# Tuning a minibinder against a cyanobacterial Tox-PL-2 protein

The target was a Tox-PL-2 domain-containing protein from Cyanobacteriota, possibly just one domain of it: MDCAQAIQDYLMAYGIPGKKNQLYTGDSVGRDSYIYDDSIGGDAISTNGYHAGIAVVIQNQETVFDNHYPDGIDRESWMANLIFPSRLYLNRPFQVTEVPF

The starting design was a 69-residue minibinder: MSFRERARALGFSEEEVDYLSSLHEFFASVSRGVLRAAEQGDENAQRIAEAARQERANVLENAERARRQ

Modelled complex:
Amino acid sequence: MDCAQAIQDYLMAYGIPGKKNQLYTGDSVGRDSYIYDDSIGGDAISTNGYHAGIAVVIQNQETVFDNHYPDGIDRESWMANLIFPSRLYLNRPFQVTEVPF
Amino acid sequence: MSFRERARALGFSEEEVDYLSSLHEFFASVSRGVLRAAEQGDENAQRIAEAARQERANVLENAERARRQ
Repeated sequence: MDCAQAIQDYLMAYGIPGKKNQLYTGDSVGRDSYIYDDSIGGDAISTNGYHAGIAVVIQNQETVFDNHYPDGIDRESWMANLIFPSRLYLNRPFQVTEVPF
Repeated sequence: MSFRERARALGFSEEEVDYLSSLHEFFASVSRGVLRAAEQGDENAQRIAEAARQERANVLENAERARRQ
């Protein structure tokens, strides 16, 4: 299920501003297509190199909602928790696209 | 009557019931996650909490409306 899209849809319907944060590892089929959440552990949360979260400003800070953080997490922690092999071993960052709505 | 039982009574498939149930619980989590900020007066949090409660309450009605389009 794509919870990020569901959140974006309802925020737009209620006129609540936010941003879609789309992350891409740079590889949709290779080893870097697997994204893990270090705070949860276990199986990959994405197998196609893409993951998205919806950011809204709460108390002057961006809070992100996604499939694994339906109750929200600050954006800095959200990004820090997400891992793919080249990020871990080669210090390569996610490609980040922010789309305001 | 449970949310799933209500969804089935409206003729949604098991795949649709699973999706709608997940959405219903997701909105509950969103509302809960912003609750403290909303109680402390953050206007954005208050609007998000209210919208999430309304969406949760209306999941099945909205799904029926979408099915008819």

The target's site combined helical residues (Cys3, Ile7, Tyr10, Tyr14), strand residues (Val56 to Ile58, Phe65) and loop residues (Met1, Gly15, Ile16, Gln59, Pro70). The binder met it with its second and third helices and the loop between them.

All structures and binding effects described here were computed, not measured. Each round mutated the baseline, meaning the best design so far, and was compared with it.

## Round 1: Q54V

Q54V came out about level in the prediction. On the binder's third helix, Gln54 had packed against the target's Tyr14 and hydrogen-bonded to it. Valine, shorter and nonpolar, only grazed that ring, which suggested that the hydrogen bond was dispensable. The starting design remained the baseline.

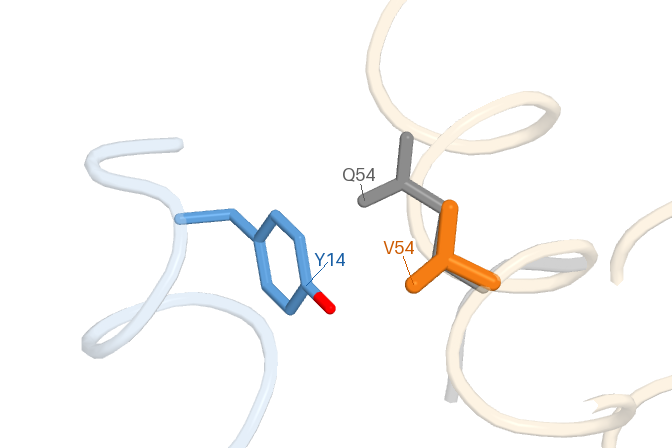
Q54V beside the target's Tyr14, with the old side chain gray, the new one orange and target residues blue. Only one of the repeated predictions is pictured each time, with dashes for its possible hydrogen bonds; the discussion ignores those that don't recur across predictions.

## Round 2: S22E and S29G

The calculation had no real preference between the baseline and S22E with S29G. Both mutations lay on the second helix. Glu22 rested against the target's Met1, which serine had hardly reached, while Gly29 gave up most of serine's contact with the target's Pro70. The binder's Phe26 also picked up the target's Asp66. Gains and losses may have canceled, and neither mutation was kept.

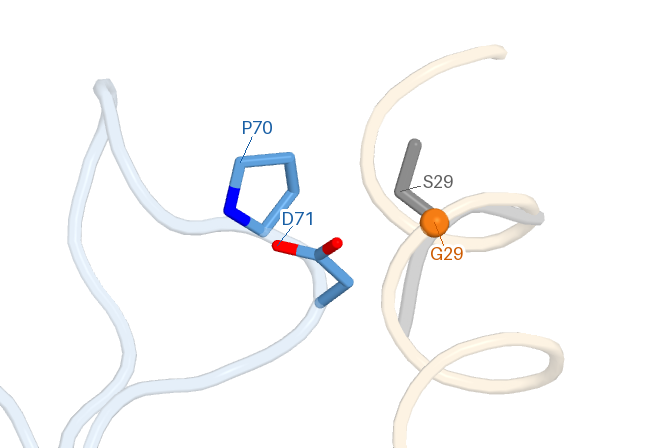
S29G with the target's Pro70 and Asp71.

## Round 3: F26I and D42V

F26I with D42V was disfavored by the calculation, which could not place the variant reliably. The binder's Phe26 had covered the target's Cys3, Ile7 and Pro70. In the binder's loop, Asp42 had lain against the target's Ile58 and Gln59, hydrogen-bonding to the latter's backbone. Valine's side chain cannot form that bond and isoleucine has less reach than phenylalanine, so either could have been responsible.

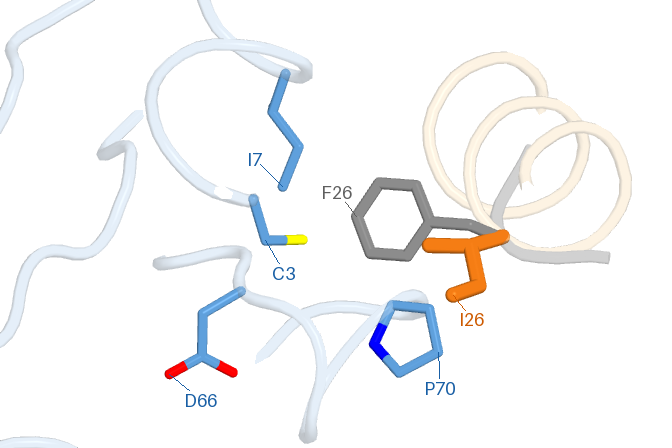
F26I among the target's Cys3, Ile7, Asp66 and Pro70.

## Round 4: A51L and E55K

Together, A51L and E55K came out behind in the prediction. The binder's Ala51 and Glu55, a helical turn apart, had both nestled against the target's Tyr10 and Tyr14, with Glu55 hydrogen-bonding to Tyr14. No trustworthy complex emerged. Leucine may have crowded the rings, and lysine removed a hydrogen-bond acceptor while reversing the charge.

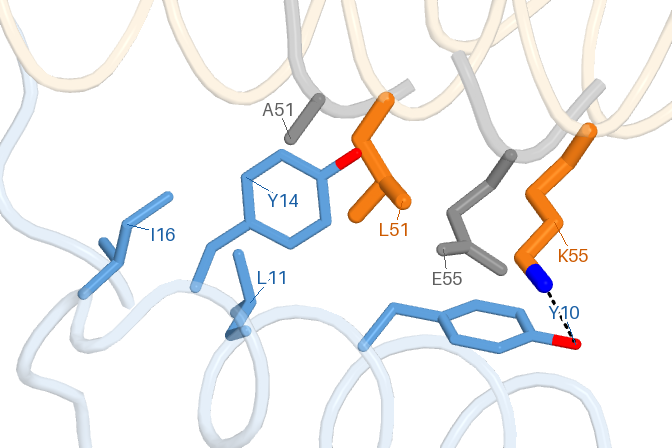
A51L and E55K near the target's Tyr10, Leu11, Tyr14 and Ile16.

## Round 5: S22H and S29M

Combining S22H and S29M left the prediction essentially unchanged. The binder's His22 leaned on the target's Met1, and Met29 met the target's Pro70 as serine had. Elsewhere, the binder's Val30 gained packing on Pro70 while its Val34 lost the target's Ile58. Positions 22 and 29 appeared tolerant of different side chains, and the starting design stayed in place.

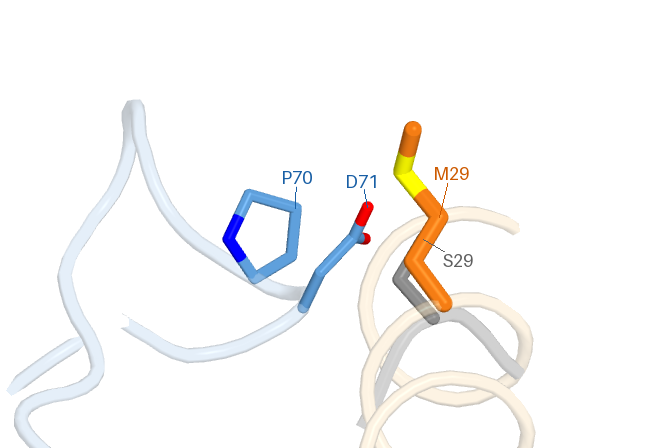
S29M next to the target's Pro70 and Asp71.

## Round 6: A49L

The calculation favored A49L, and it became the baseline. Neither alanine nor leucine at this third-helix position touched the target consistently. The binder's Asn44 gained packing on the target's Val56, and the backbone of its Ile48 gained a hydrogen bond to the target's Tyr10. Meanwhile, the binder's Phe26, Val30 and Val34 lost the target's Cys3, Phe65 and Ile58, respectively. Leucine may have adjusted how the helices sat together, but the contacts did not clearly explain the gain.

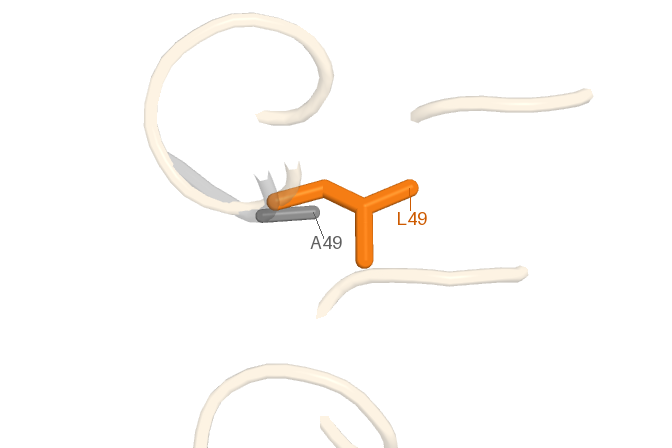
A49L, with no target residue close enough to be drawn.

## Round 7: F26H and E55D

F26H with E55D fell far behind the Leu49 baseline in the prediction, and its placement was uncertain. Histidine offered a more polar ring where the binder's Phe26 had met the target's nonpolar Ile7 and Pro70. Aspartate kept the charge of the binder's Glu55 but was a carbon shorter, perhaps too short to reach the target's Tyr14. The two effects could not be separated.

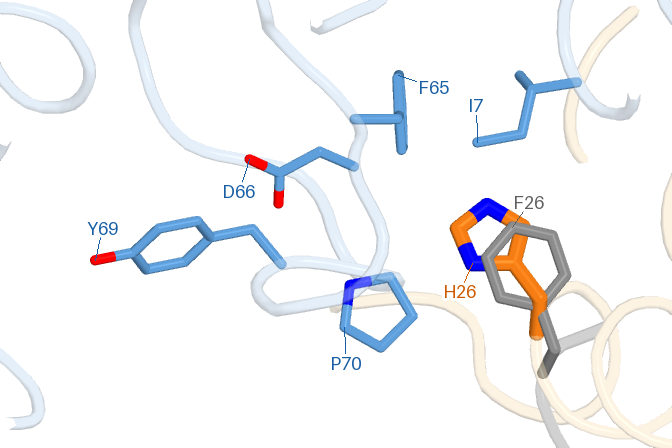
F26H amid the target's Ile7, Phe65, Asp66, Tyr69 and Pro70.

## Round 8: Y19V and R47T

The pair Y19V and R47T was strongly disfavored by the calculation. Valine lost the contact that the binder's Tyr19 had made with the target's Met1. On the third helix, Thr47 still touched the target's Ile16 but lacked arginine's hydrogen bond to the backbone of the target's Gly15. Packing on the target's Val56 and Phe65 also fell away, suggesting that shortening these side chains had loosened the wider interface.

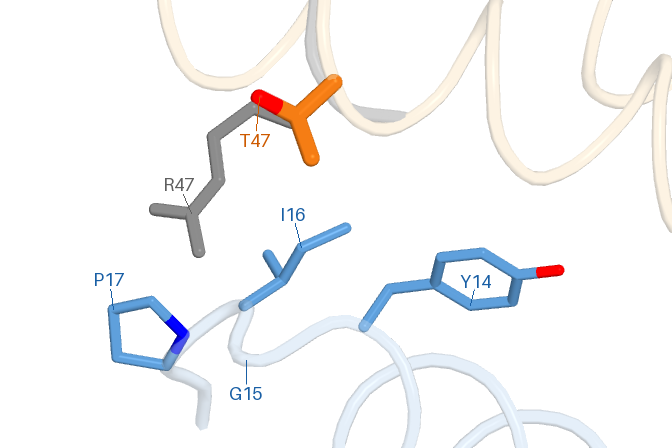
R47T facing the target's Tyr14, Gly15, Ile16 and Pro17.

## Round 9: S29I and E55W

With S29I and E55W, the design came out far behind in the prediction and had no dependable binding arrangement. Isoleucine put a branched side chain, less suited to helices than many nonpolar ones, beside the target's Pro70. Tryptophan replaced the carboxylate bonded to the target's Tyr14 with a bulky ring. Since the binder's position 29 had tolerated other residues, losing its Glu55 seemed the likelier cause.

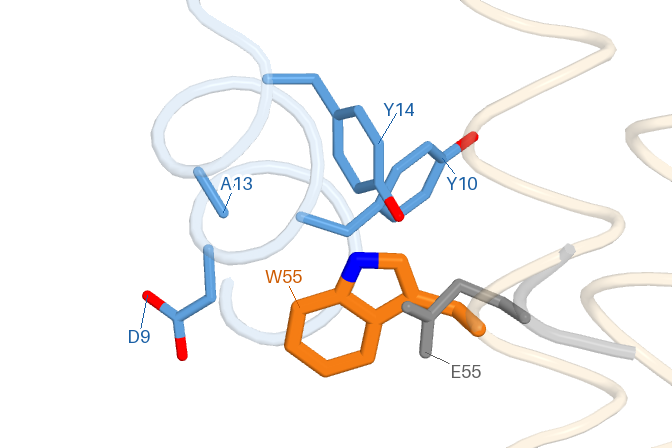
E55W near the target's Asp9, Tyr10, Ala13 and Tyr14.

## Round 10: R47Q and A51E

The calculation heavily disfavored R47Q with A51E, leaving the binder's position unresolved. Glutamine can donate hydrogen bonds, but may have lacked arginine's reach toward the backbone of the target's Gly15. Glutamate brought bulk and charge to the spot where the binder's Ala51 had fitted against the target's Tyr10 and Tyr14.

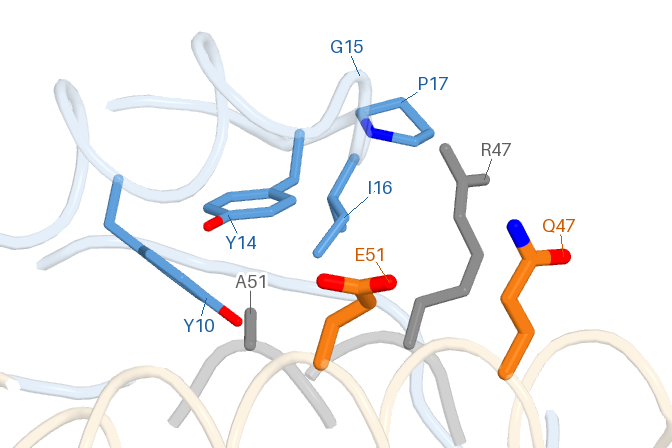
A51E and R47Q alongside the target's Tyr10 and Tyr14 to Pro17.

## Round 11: S29M and R47H

S29M paired with R47H landed far behind in the prediction, without a reliable model of the complex. Methionine beside the target's Pro70 had been tolerated in round 5, although on an earlier baseline. That pointed toward the binder's His47, whose short, rigid ring probably could not both lie along the target's Ile16 and bond to its Gly15 as arginine had.

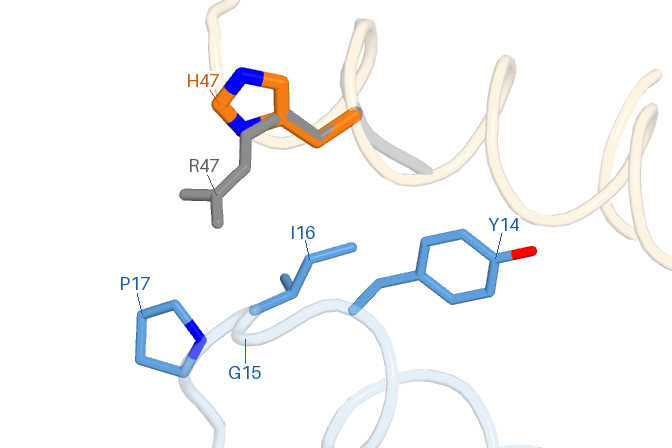
R47H by the target's Tyr14, Gly15, Ile16 and Pro17.

## Round 12: S31L

On its own, S31L was sharply disfavored by the calculation. Ser31, on the binder's second helix, had made no lasting contact with the target, so lost contacts could not explain why the variant failed to dock convincingly. The larger leucine may have disturbed the binder's own packing.

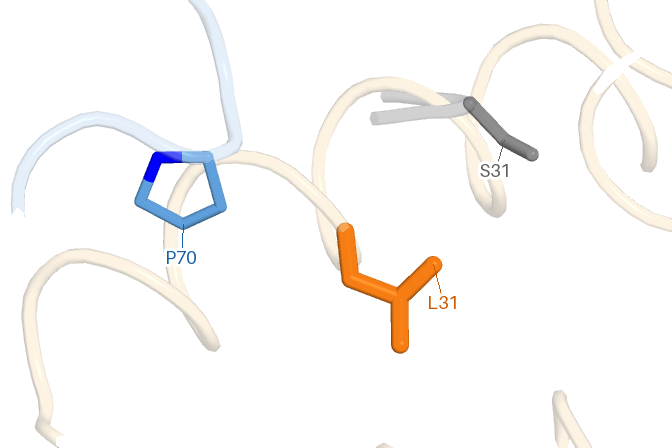
S31L laid onto the earlier design's pose, with the target's Pro70.

## Round 13: G33V

The single mutation G33V came out far behind in the prediction. The binder's Gly33 had just brushed the target's Asp71, and with valine no credible pose was found. Having no side chain, glycine probably let the second helix approach this target loop more closely than a branched residue could.

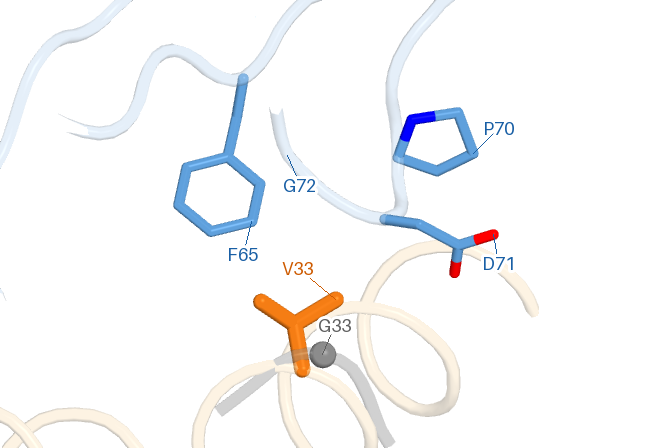
G33V near the target's Phe65, Pro70, Asp71 and Gly72.

## Round 14: R47Y and A52L

R47Y with A52L was disfavored by a wide margin, and the calculation settled on no convincing complex. Tyrosine replaced the flexible, positively charged arginine that had bonded to the target's Gly15. The binder's Ala52 had hydrogen-bonded to the target's Tyr10 through its backbone. Leucine could in principle keep that bond, but its bulk may have prevented the close approach required.

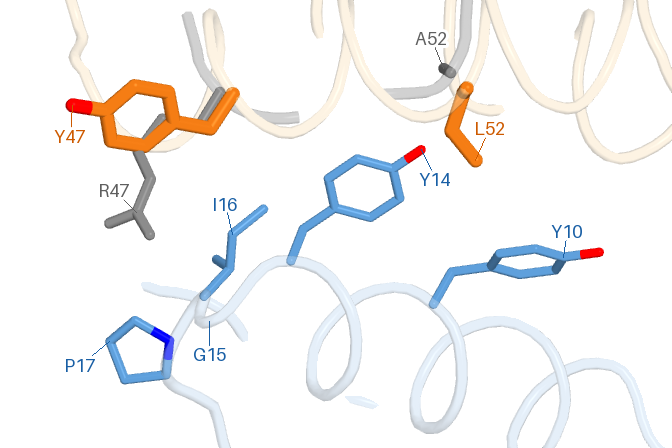
R47Y and A52L with the target's Tyr10 and Tyr14 to Pro17.

## Round 15: I48L and A51Y

The prediction put I48L with A51Y far behind, with the binding geometry in doubt. The binder's Ile48 had packed on the target's Ile16 and Val56, and leucine offered the same volume in a different shape. Tyrosine was far larger than the binder's Ala51, plausibly colliding with the target's Tyr10 and Tyr14. Neither mutation was isolated, and the baseline still carried only A49L.

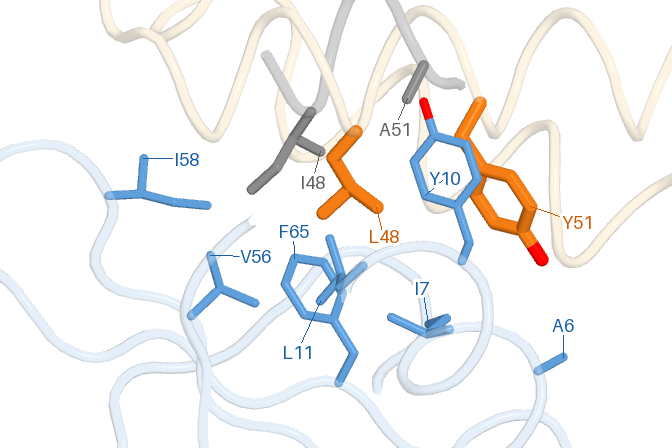
I48L and A51Y among target residues including Ile7, Tyr10, Leu11, Val56 and Ile58.

## Round 16: F26M and A28G

F26M with A28G was strongly favored by the calculation, and both entered the baseline. Where the binder's Phe26 had touched the target's Ile7 and Pro70, methionine left Pro70 and lay across Met1, Cys3, Ala6 and Ile7. Its flexible, unbranched chain seemed well suited to this nonpolar patch.

The binder's Ser22 and Leu23 also closed onto the target's Met1, and its Ser29 reached the target's Asp71, though some contacts with the target's Tyr10, Val56 and Phe65 were lost. The binder's position 28 had no stable target contact before or after, but glycine could have contributed indirectly, so methionine could not take sole credit.

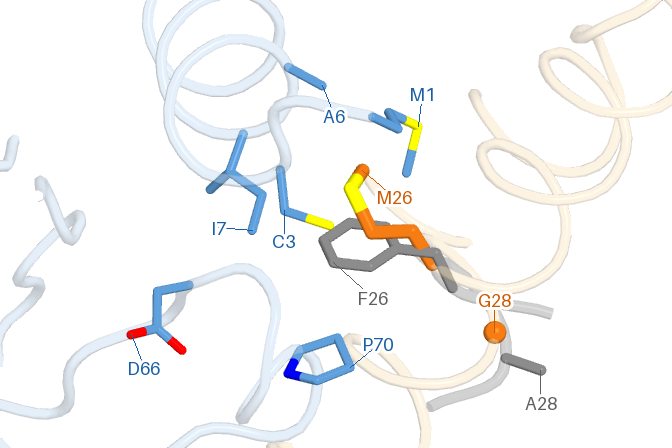
F26M and A28G with the target's Met1, Cys3, Ala6, Ile7, Asp66 and Pro70.

## Round 17: M26N and Q54R

Against this baseline, M26N with Q54R came out far behind in the prediction. The binder's Asn26 held on to the target's Cys3 but lost Met1, Ala6 and Ile7. Its Arg54 packed on the target's Tyr14, as glutamine had. The contacts suggested that a short, polar amide was a poor substitute for methionine on a nonpolar surface.

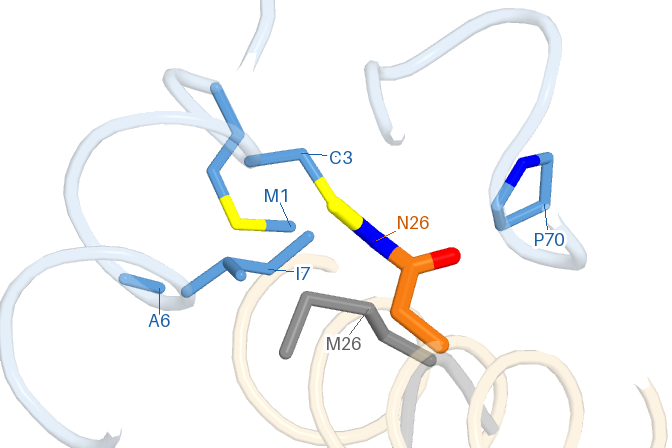
M26N facing the target's Met1, Cys3, Ala6, Ile7 and Pro70.

## Round 18: H24Y and Q54R

H24Y with Q54R came out ahead in the prediction, and both were kept. On the second helix, neither His24 nor Tyr24 engaged the target steadily. The binder's Arg54 lay against the target's Tyr14, where a positive charge could interact favorably with the ring, and the binder's Ile48 regained its backbone hydrogen bond to the target's Tyr10. Credit could not be divided, but Arg54's presence here reinforced the suspicion that Asn26 had caused the previous round's decline.

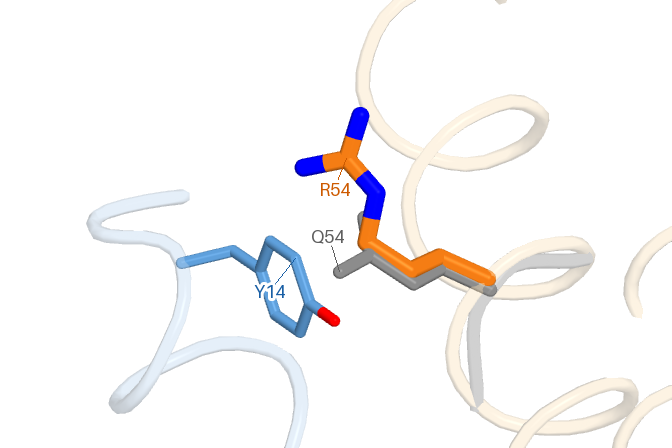
Q54R against the target's Tyr14.

## What this target wants from a binder

The best design carried H24Y, F26M, A28G, A49L and Q54R. It came out far ahead of the start in the prediction, with a confidently modelled interface.

Its sequence was: MSFRERARALGFSEEEVDYLSSLYEMFGSVSRGVLRAAEQGDENAQRILEAARRERANVLENAERARRQ

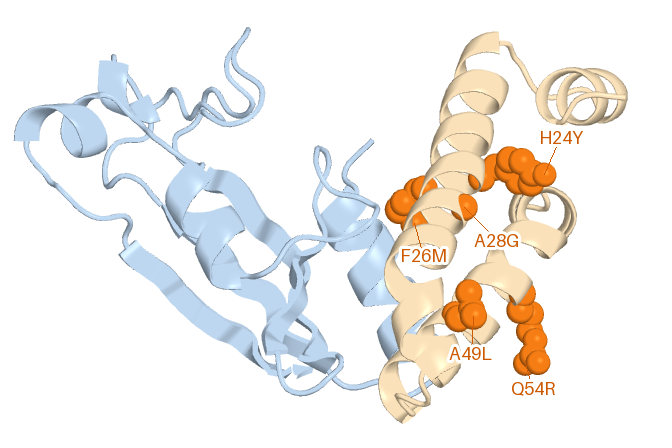
The final complex, with the target pale blue, the binder pale orange and side chains that differ from the start as orange spheres.

On the binder's second helix, the predictions favored flexible, nonpolar Met26 over the target's Met1, Cys3, Ala6 and Ile7, with Gly33 leaving room near the target's Asp71. On the third, they favored long, hydrogen-bond-donating Arg47 at the target's Gly15, and small Ala51 and hydrogen-bond-accepting Glu55 at the target's tyrosines. The binder's Val30, Val34 and Ile48 supplied nonpolar packing, while its Gln40, Asp42 and Asn44 hydrogen-bonded to the target's Gln59 and Val57.

The binder's positions 22, 29 and 54 appeared more forgiving, and positions without steady target contact could still matter, as 49 and 31 showed. The calculations argued against leucine at 31 and valine at 33. With less certainty, because these mutations came in pairs, they disfavored polar or beta-branched residues at 26, added bulk at 51, and replacing Arg47 or Glu55.